Designing a minibinder against Protein yippee-like

The target is Protein yippee-like, from jawed vertebrates: MVKVTKSKTFQAYLPNCHRTYSCVHCRAHLANHDELISKSFQGSQGRAYLFNSVVNVGCGPAEERVLLTGLHAVADIYCENCKTTLGWKYEHAFESSQKYKEGKFIIELAHMVKDNGWE

The starting binder is: QSRRERALEVMEQIVQLRREPVGREEAQERSRELRRRLDAIEEEAERAGDEEGEEFLDLMRSYSGEKDPEEALRRIAALLRQ

Predicted complex (target, then binder):
């Protein structure tokens, strides 16, 4: 099919409204890049990103864990669609310097792909 | 004993502390002590201009919250052999 409209010449200017990260296994949307807080995390599978919010993500029970940065309550998280493990959620931080992580989500890069809007 | 080896020993003790059935206040106190030991090693590395030691410590600190801390330890220990 041949498109003979000015919309083809405007495709480079159409907004890709959100750069998204999706589950590597099932492609469910997990997070927008605009919600990214930090790229300076590591999990057992490599680099991990801290997000302010996520979607299509389920949480396991919170457990208290001693981390190098102090005691935290964390919950493992998984893709709600396919149940693959994604990372963890910081439920509570017991050290004042770590409070910025509370309610935030870590997803390991090994579990996600850049899906939309990245050009 | 190198700075990186001493830092790895602190990490090992943090992993062991995670497995101990201690109360919240004790866990906080012991984890603060271990963190102070890491901070002291980092200050020593800074004074000595040990850039590799500082990079190793930064990498160690970025490991947190992971479900399998034994795997994180294995990855960190492998870096000592490079």
């Amino acid at each position: 099919m041949v498109k003979v409209t000015k919309s083809k010449t405007f495709q480079a200017y159409l907004p890709n409204c959100h750069r998204t990260y999706s589950c590597v296994h099932c492609r469910a949307h997990l997070a927008n890049h605009d919600e990214l807080i930090s790229k300076s995390f590591q999990g057992s599978q490599g680099r991990a990103y801290l997000f302010n919010s996520v979607v299509n993500v389920g949480c396991g029970p919170a457990e208290e864990r001693v981390l190098l940065t102090g005691l935290h309550a964390v919950a493992d998280i998984y893709c709600e669609n396919c149940k693959t493990t994604l990372g963890w959620k910081y439920e509570h931080a017991f050290e004042s310097s770590q409070k910025y992580k509370e309610g935030k989500f870590i997803i390991e890069l090994a579990h996600m792909v850049k899906d939309n809007g990245w050009e | 004993q190198s700075r990186r080896e001493r830092a790895l020993e602190v990490m090992e003790q943090i992993v062991q502390l995670r497995r101990e059935p201690v109360g919240r206040e004790e866990a906080q106190e012991r984890s603060r002590e271990l963190r102070r030991r890491l901070d002291a090693i980092e200050e020593e590395a800074e004074r000595a201009g040990d850039e590799e030691g500082e990079e190793f410590l930064d990498l160690m600190r970025s490991y947190s919250g992971e479900k399998d801390p034994e795997e994180a330890l294995r990855r960190i220990a492998a870096l000592l052999r490079q």

All structures and binding changes here are computed predictions, not measurements.

What does asparagine in place of Gln28, in the binder's second helix, do?

Result: The swap is predicted to impair binding, and the binder cannot be placed reliably. Gln28 rests against the target's Leu71 and Phe94, which the shorter amide may struggle to reach.

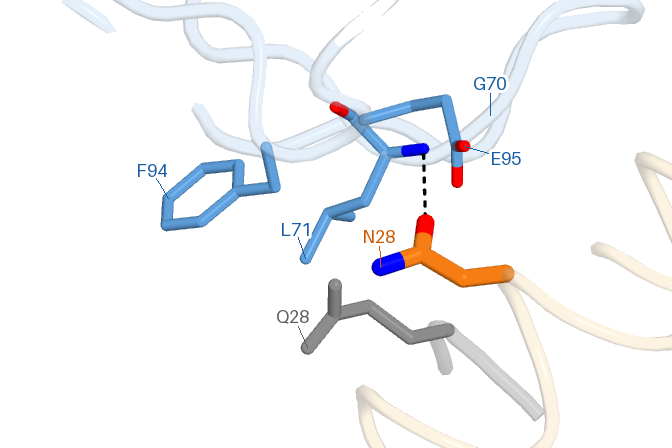
Asparagine in place of Gln28 near target Leu71, Phe94 and Glu95, with the old side chain gray, the new one orange and the target's residues blue. These views use one predicted model apiece and draw its polar contacts as dashes; the text counts only contacts that most of the models share.

How does aspartate in place of Gly53, in the binder's third helix, fare?

Result: The modelled interaction gets weaker, with no dependable docking. Gly53 has no lasting contact with the target, so contacts do not explain this.

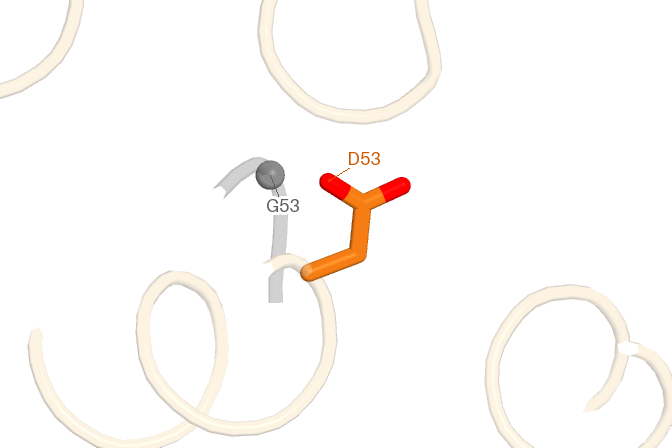
Aspartate in place of Gly53, with no target residue close enough to draw.

What about isoleucine in place of Ser62, further along that helix?

Result: This variant is expected to be a weaker binder, and its placement is uncertain. Ser62 touches target Phe41 and Gln42 and shares a backbone-to-backbone hydrogen bond with the latter. A branched side chain may hinder so close an approach.

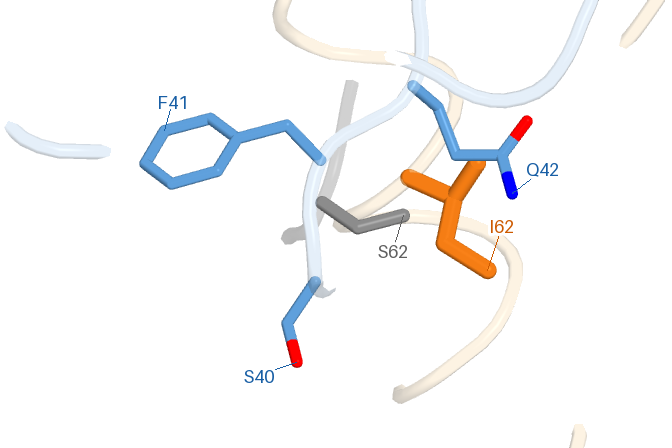
Isoleucine in place of Ser62, overlaid on the earlier pose beside target Ser40, Phe41 and Gln42.

What happens with leucine in place of Gly65, in the loop after the third helix?

Result: Predicted binding weakens, and no clear pose emerges. The backbone of Gly65 hydrogen-bonds to target Arg65. Leucine probably crowds this spot or restricts the loop's shape.

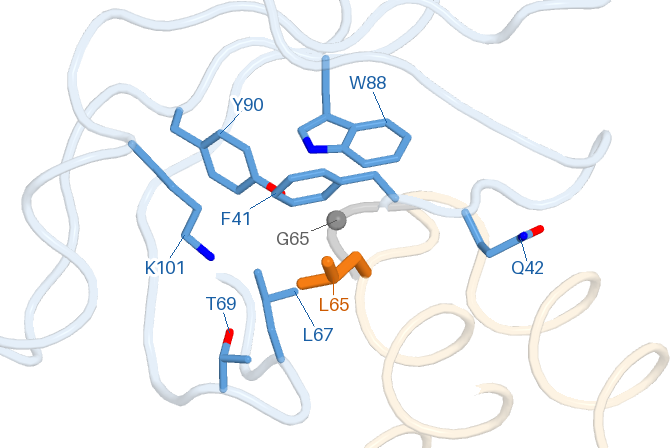
Leucine in place of Gly65, overlaid on the earlier pose near target Leu67, Trp88 and Tyr90.

How about methionine in place of Ser64, at the end of the third helix?

Result: The swap is predicted to impair binding and leaves the docking unresolved. Ser64 lies against target Leu67 and hydrogen-bonds to Tyr90. Methionine lacks the hydroxyl and may need too much room.

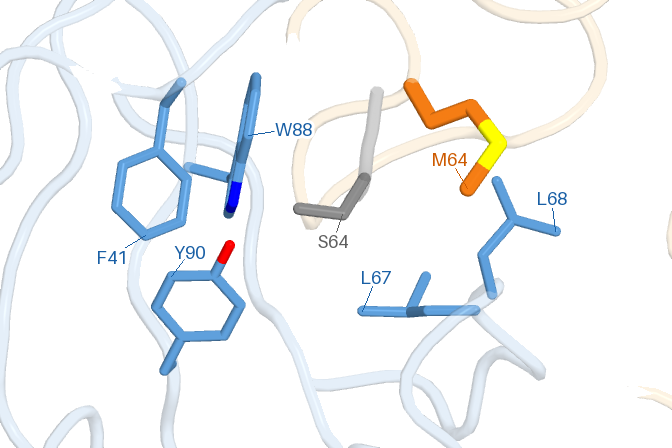
Methionine in place of Ser64, overlaid on the earlier pose near target Leu67, Leu68 and Tyr90.

What follows from glutamine in place of Arg18 in the first helix, glutamine in place of Glu33 in the second, and asparagine in place of Glu66 in the loop?

Result: The modelled interaction is about the same, so the starting design remains the incumbent, the best so far. Gln18 removes a positive charge beside target Arg65 but only grazes it and Val66. Asn66 trades contact with target Gly43 for a hydrogen bond to the backbone of Gln42, while position 33 stays off the interface. Gains and losses may cancel.

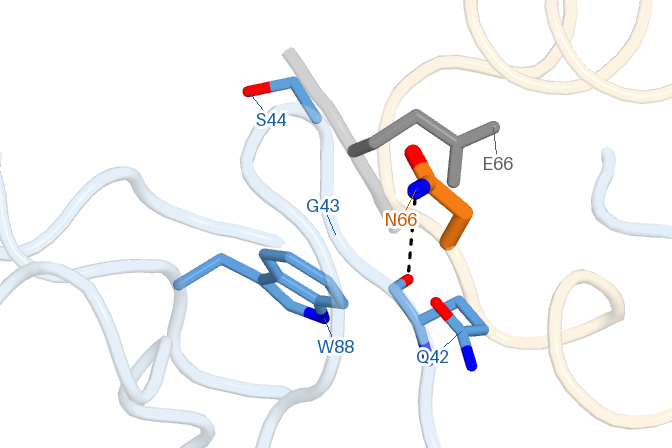
Asparagine in place of Glu66 beside target Gln42, Gly43 and Ser44.

What does isoleucine in place of Glu29, in the second helix, bring?

Result: Predicted binding is essentially unchanged, and the incumbent stays. Neither side chain holds a contact with the target.

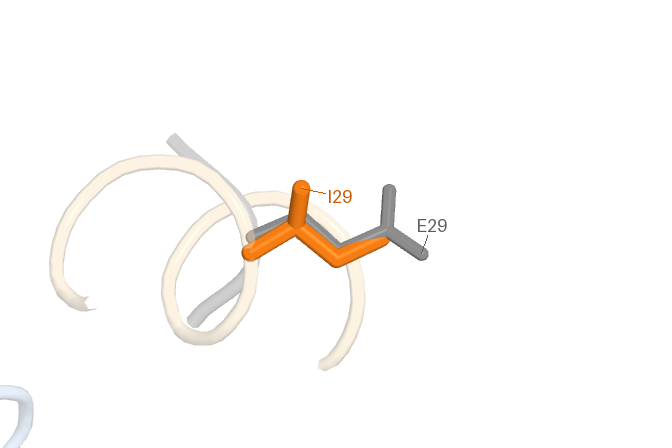
Isoleucine in place of Glu29, with no target residue in drawing range.

What about lysine in place of Arg3 in the first helix, with glutamine in place of Arg18 and asparagine in place of Glu66?

Result: This design is expected to be a stronger binder and becomes the incumbent. Gln18 now touches target Arg65 without charge repulsion and hydrogen-bonds to the backbone of Val66, while Asn66 bonds to that of Gln42. Amides suit such exposed backbone because they both donate and accept hydrogen bonds. Yet this pair gave no gain before, and position 3 makes no contact, so the credit cannot be assigned.

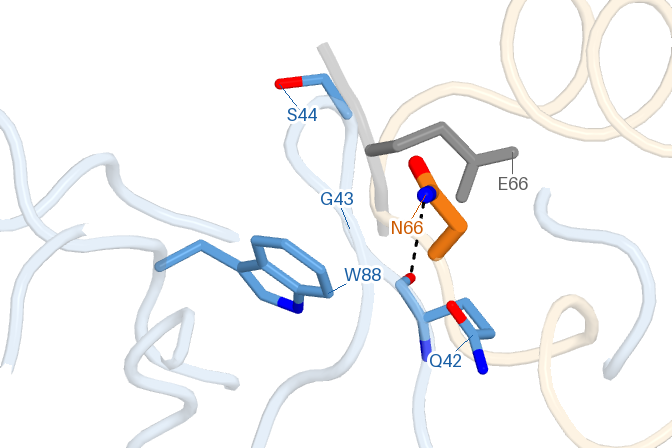
Asparagine in place of Glu66 near target Gln42 and Gly43, with the old binder overlaid on the new pose.

How does the binder respond to asparagine in place of Arg24 in the second helix, arginine in place of Ser64, and valine in place of Ala72 in the fourth?

Result: The modelled interaction gets much weaker, without a trustworthy pose. Arg24 forms a salt bridge with target Glu64 and leans on Leu71 and Phe94; short, neutral asparagine cannot replace that bridge. Arginine may also crowd position 64, where serine sits against target Leu68 and Thr69. Ala72 only brushes the target.

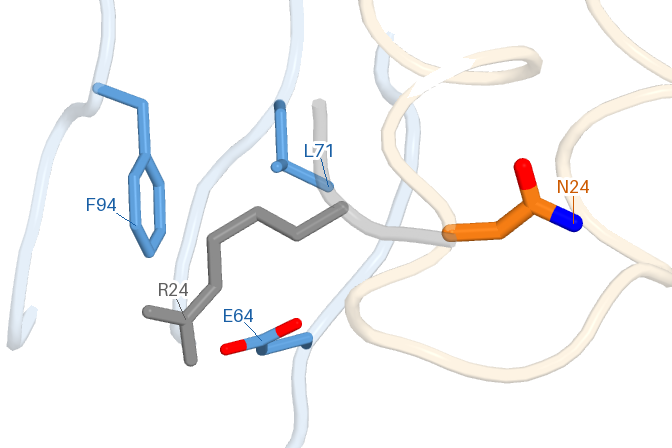
Asparagine in place of Arg24, overlaid on the earlier pose near target Glu64, Leu71 and Phe94.

What comes of lysine in place of Tyr63 in the third helix, with arginine in place of Lys67 and glutamate in place of Asp68 in the loop?

Result: The swaps are predicted to impair binding severely, and the docking becomes uncertain. Tyr63 lies against target Gln42, Lys67 crosses Val74 and Trp88 to form a salt bridge with Asp76, and Asp68 skims Arg65. Both loop swaps keep their charge, so altered shape or the lost aromatic ring may be responsible.

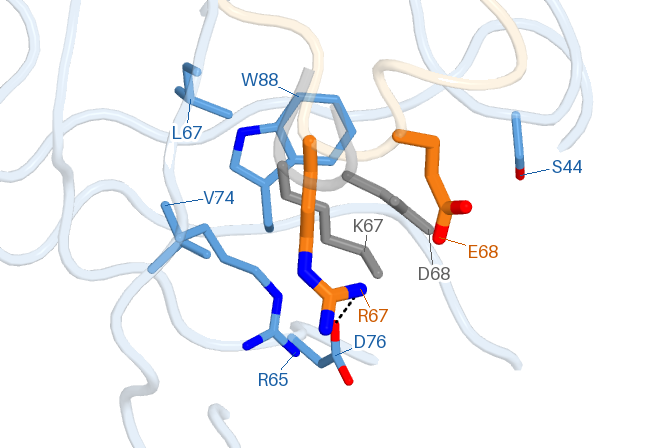
Arginine in place of Lys67 and glutamate in place of Asp68 near target Arg65, Asp76 and Trp88.

And lysine in place of Arg24, methionine in place of Lys67 and glycine in place of Ala72?

Result: A much weaker binder is expected, with no reliable placement. Methionine resembles lysine's stem but cannot pair with the charge of target Asp76. Lys24 may reach target Glu64 less well, and glycine may loosen the fourth helix.

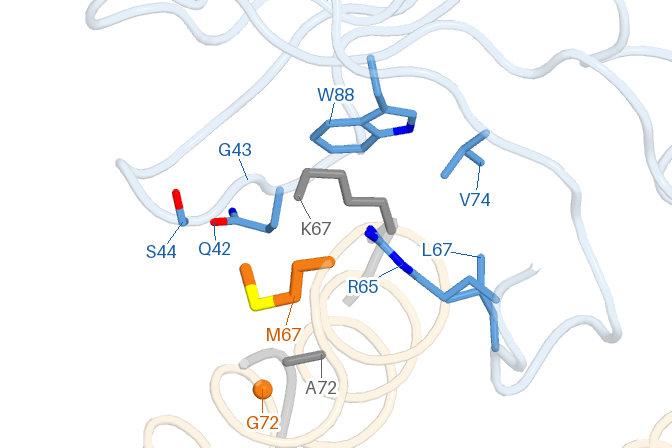
Methionine in place of Lys67 and glycine in place of Ala72 near target Arg65, Val74 and Trp88.

What about asparagine in place of Leu17 in the first helix, aspartate in place of Ala27 in the second, and serine in place of Lys67?

Result: Predicted binding falls sharply, and no pose is well supported. Leu17 covers target Val66 and Ala27 borders it, so polar replacements plausibly suit that greasy side chain poorly. Serine also lacks the length and charge that Lys67 offers target Asp76.

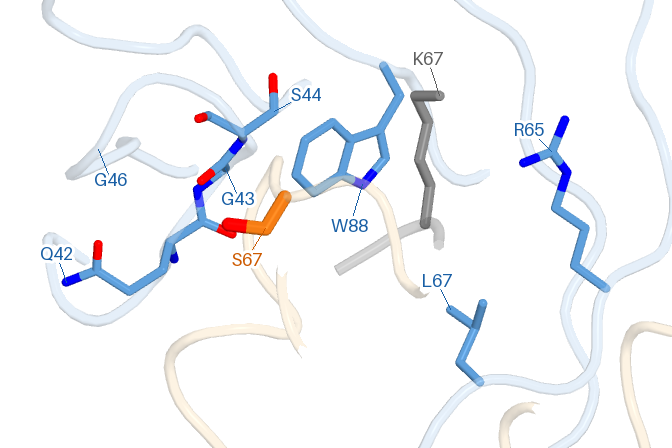
Serine in place of Lys67, overlaid on the earlier pose near target Arg65, Leu67 and Trp88.

What happens with asparagine in place of Gln18, glutamine in place of Glu33, and histidine in place of Glu71 in the fourth helix?

Result: The modelled interaction gets much stronger, and all three swaps enter the incumbent. Asn18 keeps the hydrogen bond to target Val66's backbone and now rests on Val66 instead of Arg65. His71 settles against target Ser44, which glutamate only grazed, and Ser64 gains a backbone bond with target Leu68. Gln33 makes no contact. A closer fit may explain the gain, though no swap is isolated.

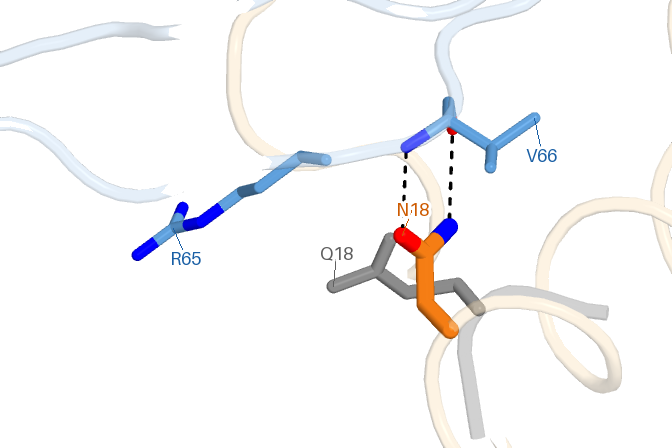
Asparagine in place of Gln18 beside target Arg65 and Val66.

How do glutamate in place of Gln28, leucine in place of Arg32 in the second helix, and phenylalanine in place of Ser62 fare?

Result: They are predicted to impair binding. Glu28 still touches target Leu71 but cannot donate glutamine's hydrogen bond to the backbone of Phe94. Leu32 gives up the salt bridge with target Glu95, and Phe62 touches Gln42 without the backbone bond. Any of these polar losses could matter.

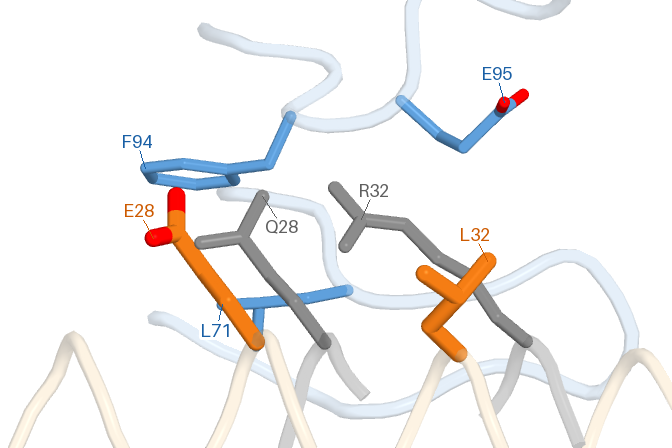
Glutamate in place of Gln28 and leucine in place of Arg32 near target Leu71, Phe94 and Glu95.

What does valine in place of Ser64 do?

Result: The variant is expected to be a far weaker binder. Valine touches target Leu68 and Thr69 but loses the hydrogen bonds that serine's backbone makes with both. Along with the methionine and arginine variants, this suggests a site needing a small, polar residue.

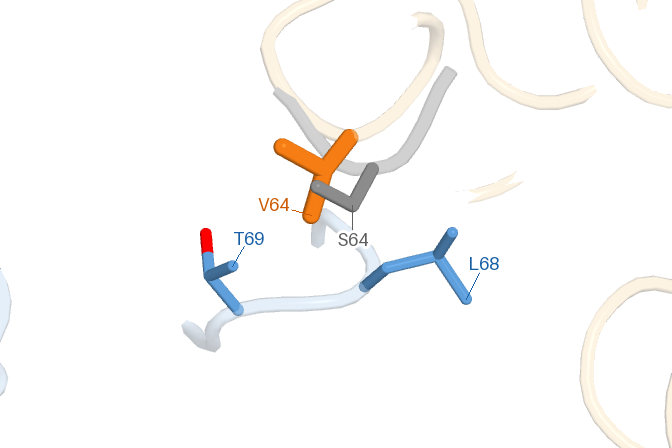
Valine in place of Ser64 beside target Leu68 and Thr69.

What about serine in place of Asn18, with leucine in place of Pro69 and glutamine in place of His71 in the fourth helix?

Result: The modelled interaction gets far weaker. Ser18 loses the hydrogen bond to target Val66, and the binder's Ile14 also loses touch with that residue. Leu69 meets target Leu67 more fully than proline did, and Gln71 still touches Ser44. The looser hold on Val66 is one plausible cause.

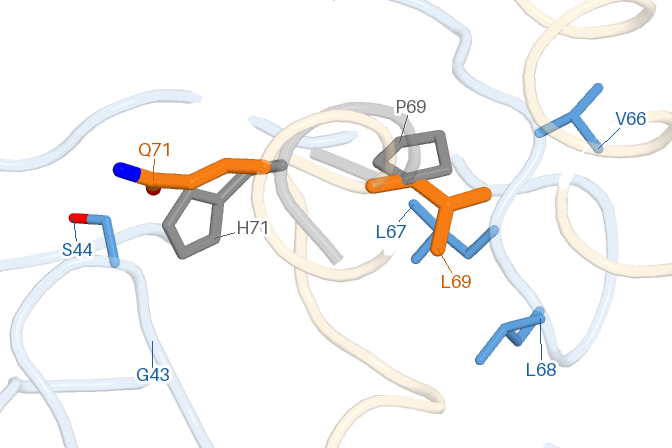
Leucine in place of Pro69 and glutamine in place of His71 near target Ser44, Val66 and Leu67.

What follows from histidine in place of Leu17, alanine in place of Arg32 and tyrosine in place of Lys67?

Result: These swaps are predicted to impair binding greatly. His17 still meets target Val66, but Ala32 no longer reaches Glu95. Tyr67 keeps contact with target Val74 and Trp88 yet offers Asp76 only a hydrogen bond. The lost salt bridges probably contribute.

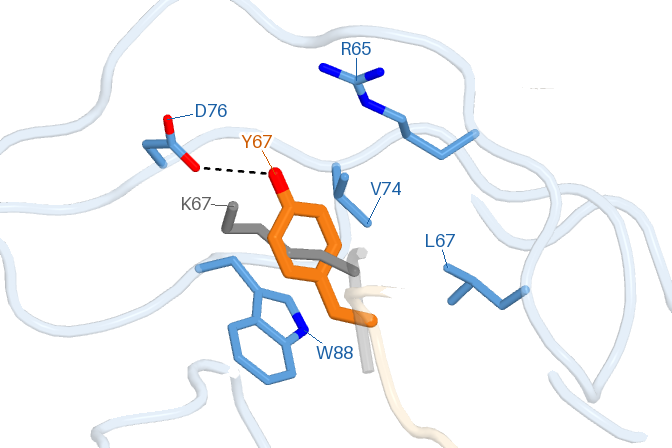
Tyrosine in place of Lys67 near target Val74, Asp76 and Trp88.

How does aspartate in place of Gly53 fare in the present incumbent?

Result: This design is expected to be a much stronger binder and becomes the incumbent. Asp53 makes no steady contact. Elsewhere, Gln28 gains a hydrogen bond to target Glu95 and Ser31 meets Val66, while contacts with Leu71 fade. The same swap hurt the starting design, so its effect appears indirect and dependent on the surrounding sequence.

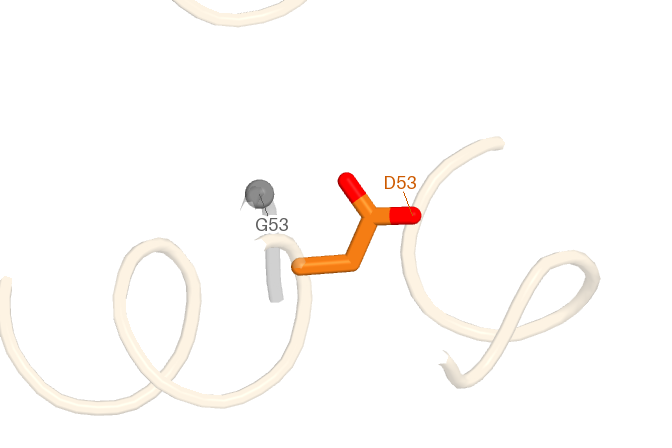
Aspartate in place of Gly53, with no target residue near enough to show.

What about threonine in place of Ile14 in the first helix, serine in place of Ala27 and phenylalanine in place of Ala72?

Result: Predicted binding weakens greatly, and the binder shifts on the target. Thr14 touches target Val66 and Leu67, whereas isoleucine spanned Val66 and Leu68. Ser27 only skims the surface, Phe72 reaches target Gln42, and Gln28 loses its hydrogen bonds to Phe94 and Glu95. Reduced hydrophobic cover or the added ring may drive the shift.

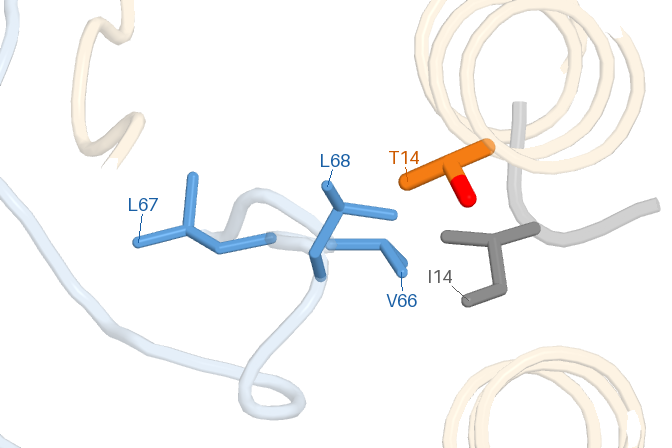
Threonine in place of Ile14 beside target Val66, Leu67 and Leu68.

The best design overall carries Lys3, Asn18, Gln33, Asp53, Asn66 and His71. It has a confidently modelled interface and is predicted to bind far more strongly than the start: QSKRERALEVMEQIVQLNREPVGREEAQERSRQLRRRLDAIEEEAERAGDEEDEEFLDLMRSYSGNKDPEHALRRIAALLRQ

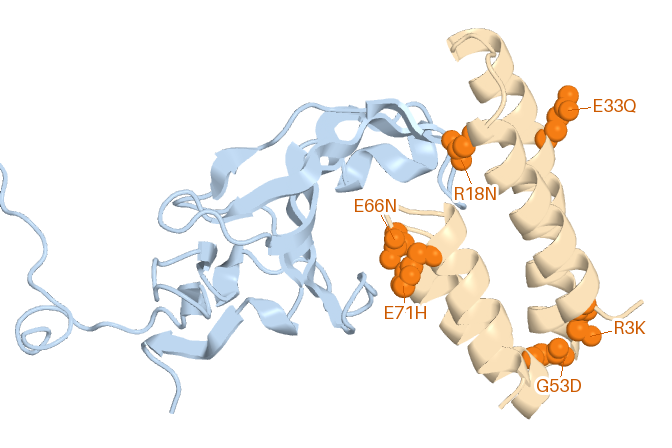
The final complex, with the target pale blue, the binder pale orange and side chains that differ from the start as orange spheres.

What does this target want from a binder? The predictions favor hydrophobic side chains at binder positions 11, 14 and 17, covering target Val66 and Leu68. They favor positive residues opposite the target's acids: Arg24 at Glu64, Arg32 at Glu95 and Lys67 at Asp76. Neutral amides at 18, 28 and 66 bond to the target's backbone at Val66, Phe94 and Gln42, while Tyr63 and His71 rest on target Gln42 and Ser44. Many of these preferences come from grouped swaps and remain tentative.

Single swaps argue most directly for keeping Ser62, Ser64 and Gly65 small, where the binder's backbone bonds to the target, and for keeping the reach of Gln28. The predictions disfavor bulk in that stretch, lost salt bridges and polar replacements over the hydrophobic patch. Positions off the interface, such as 53, are best judged afresh in each design.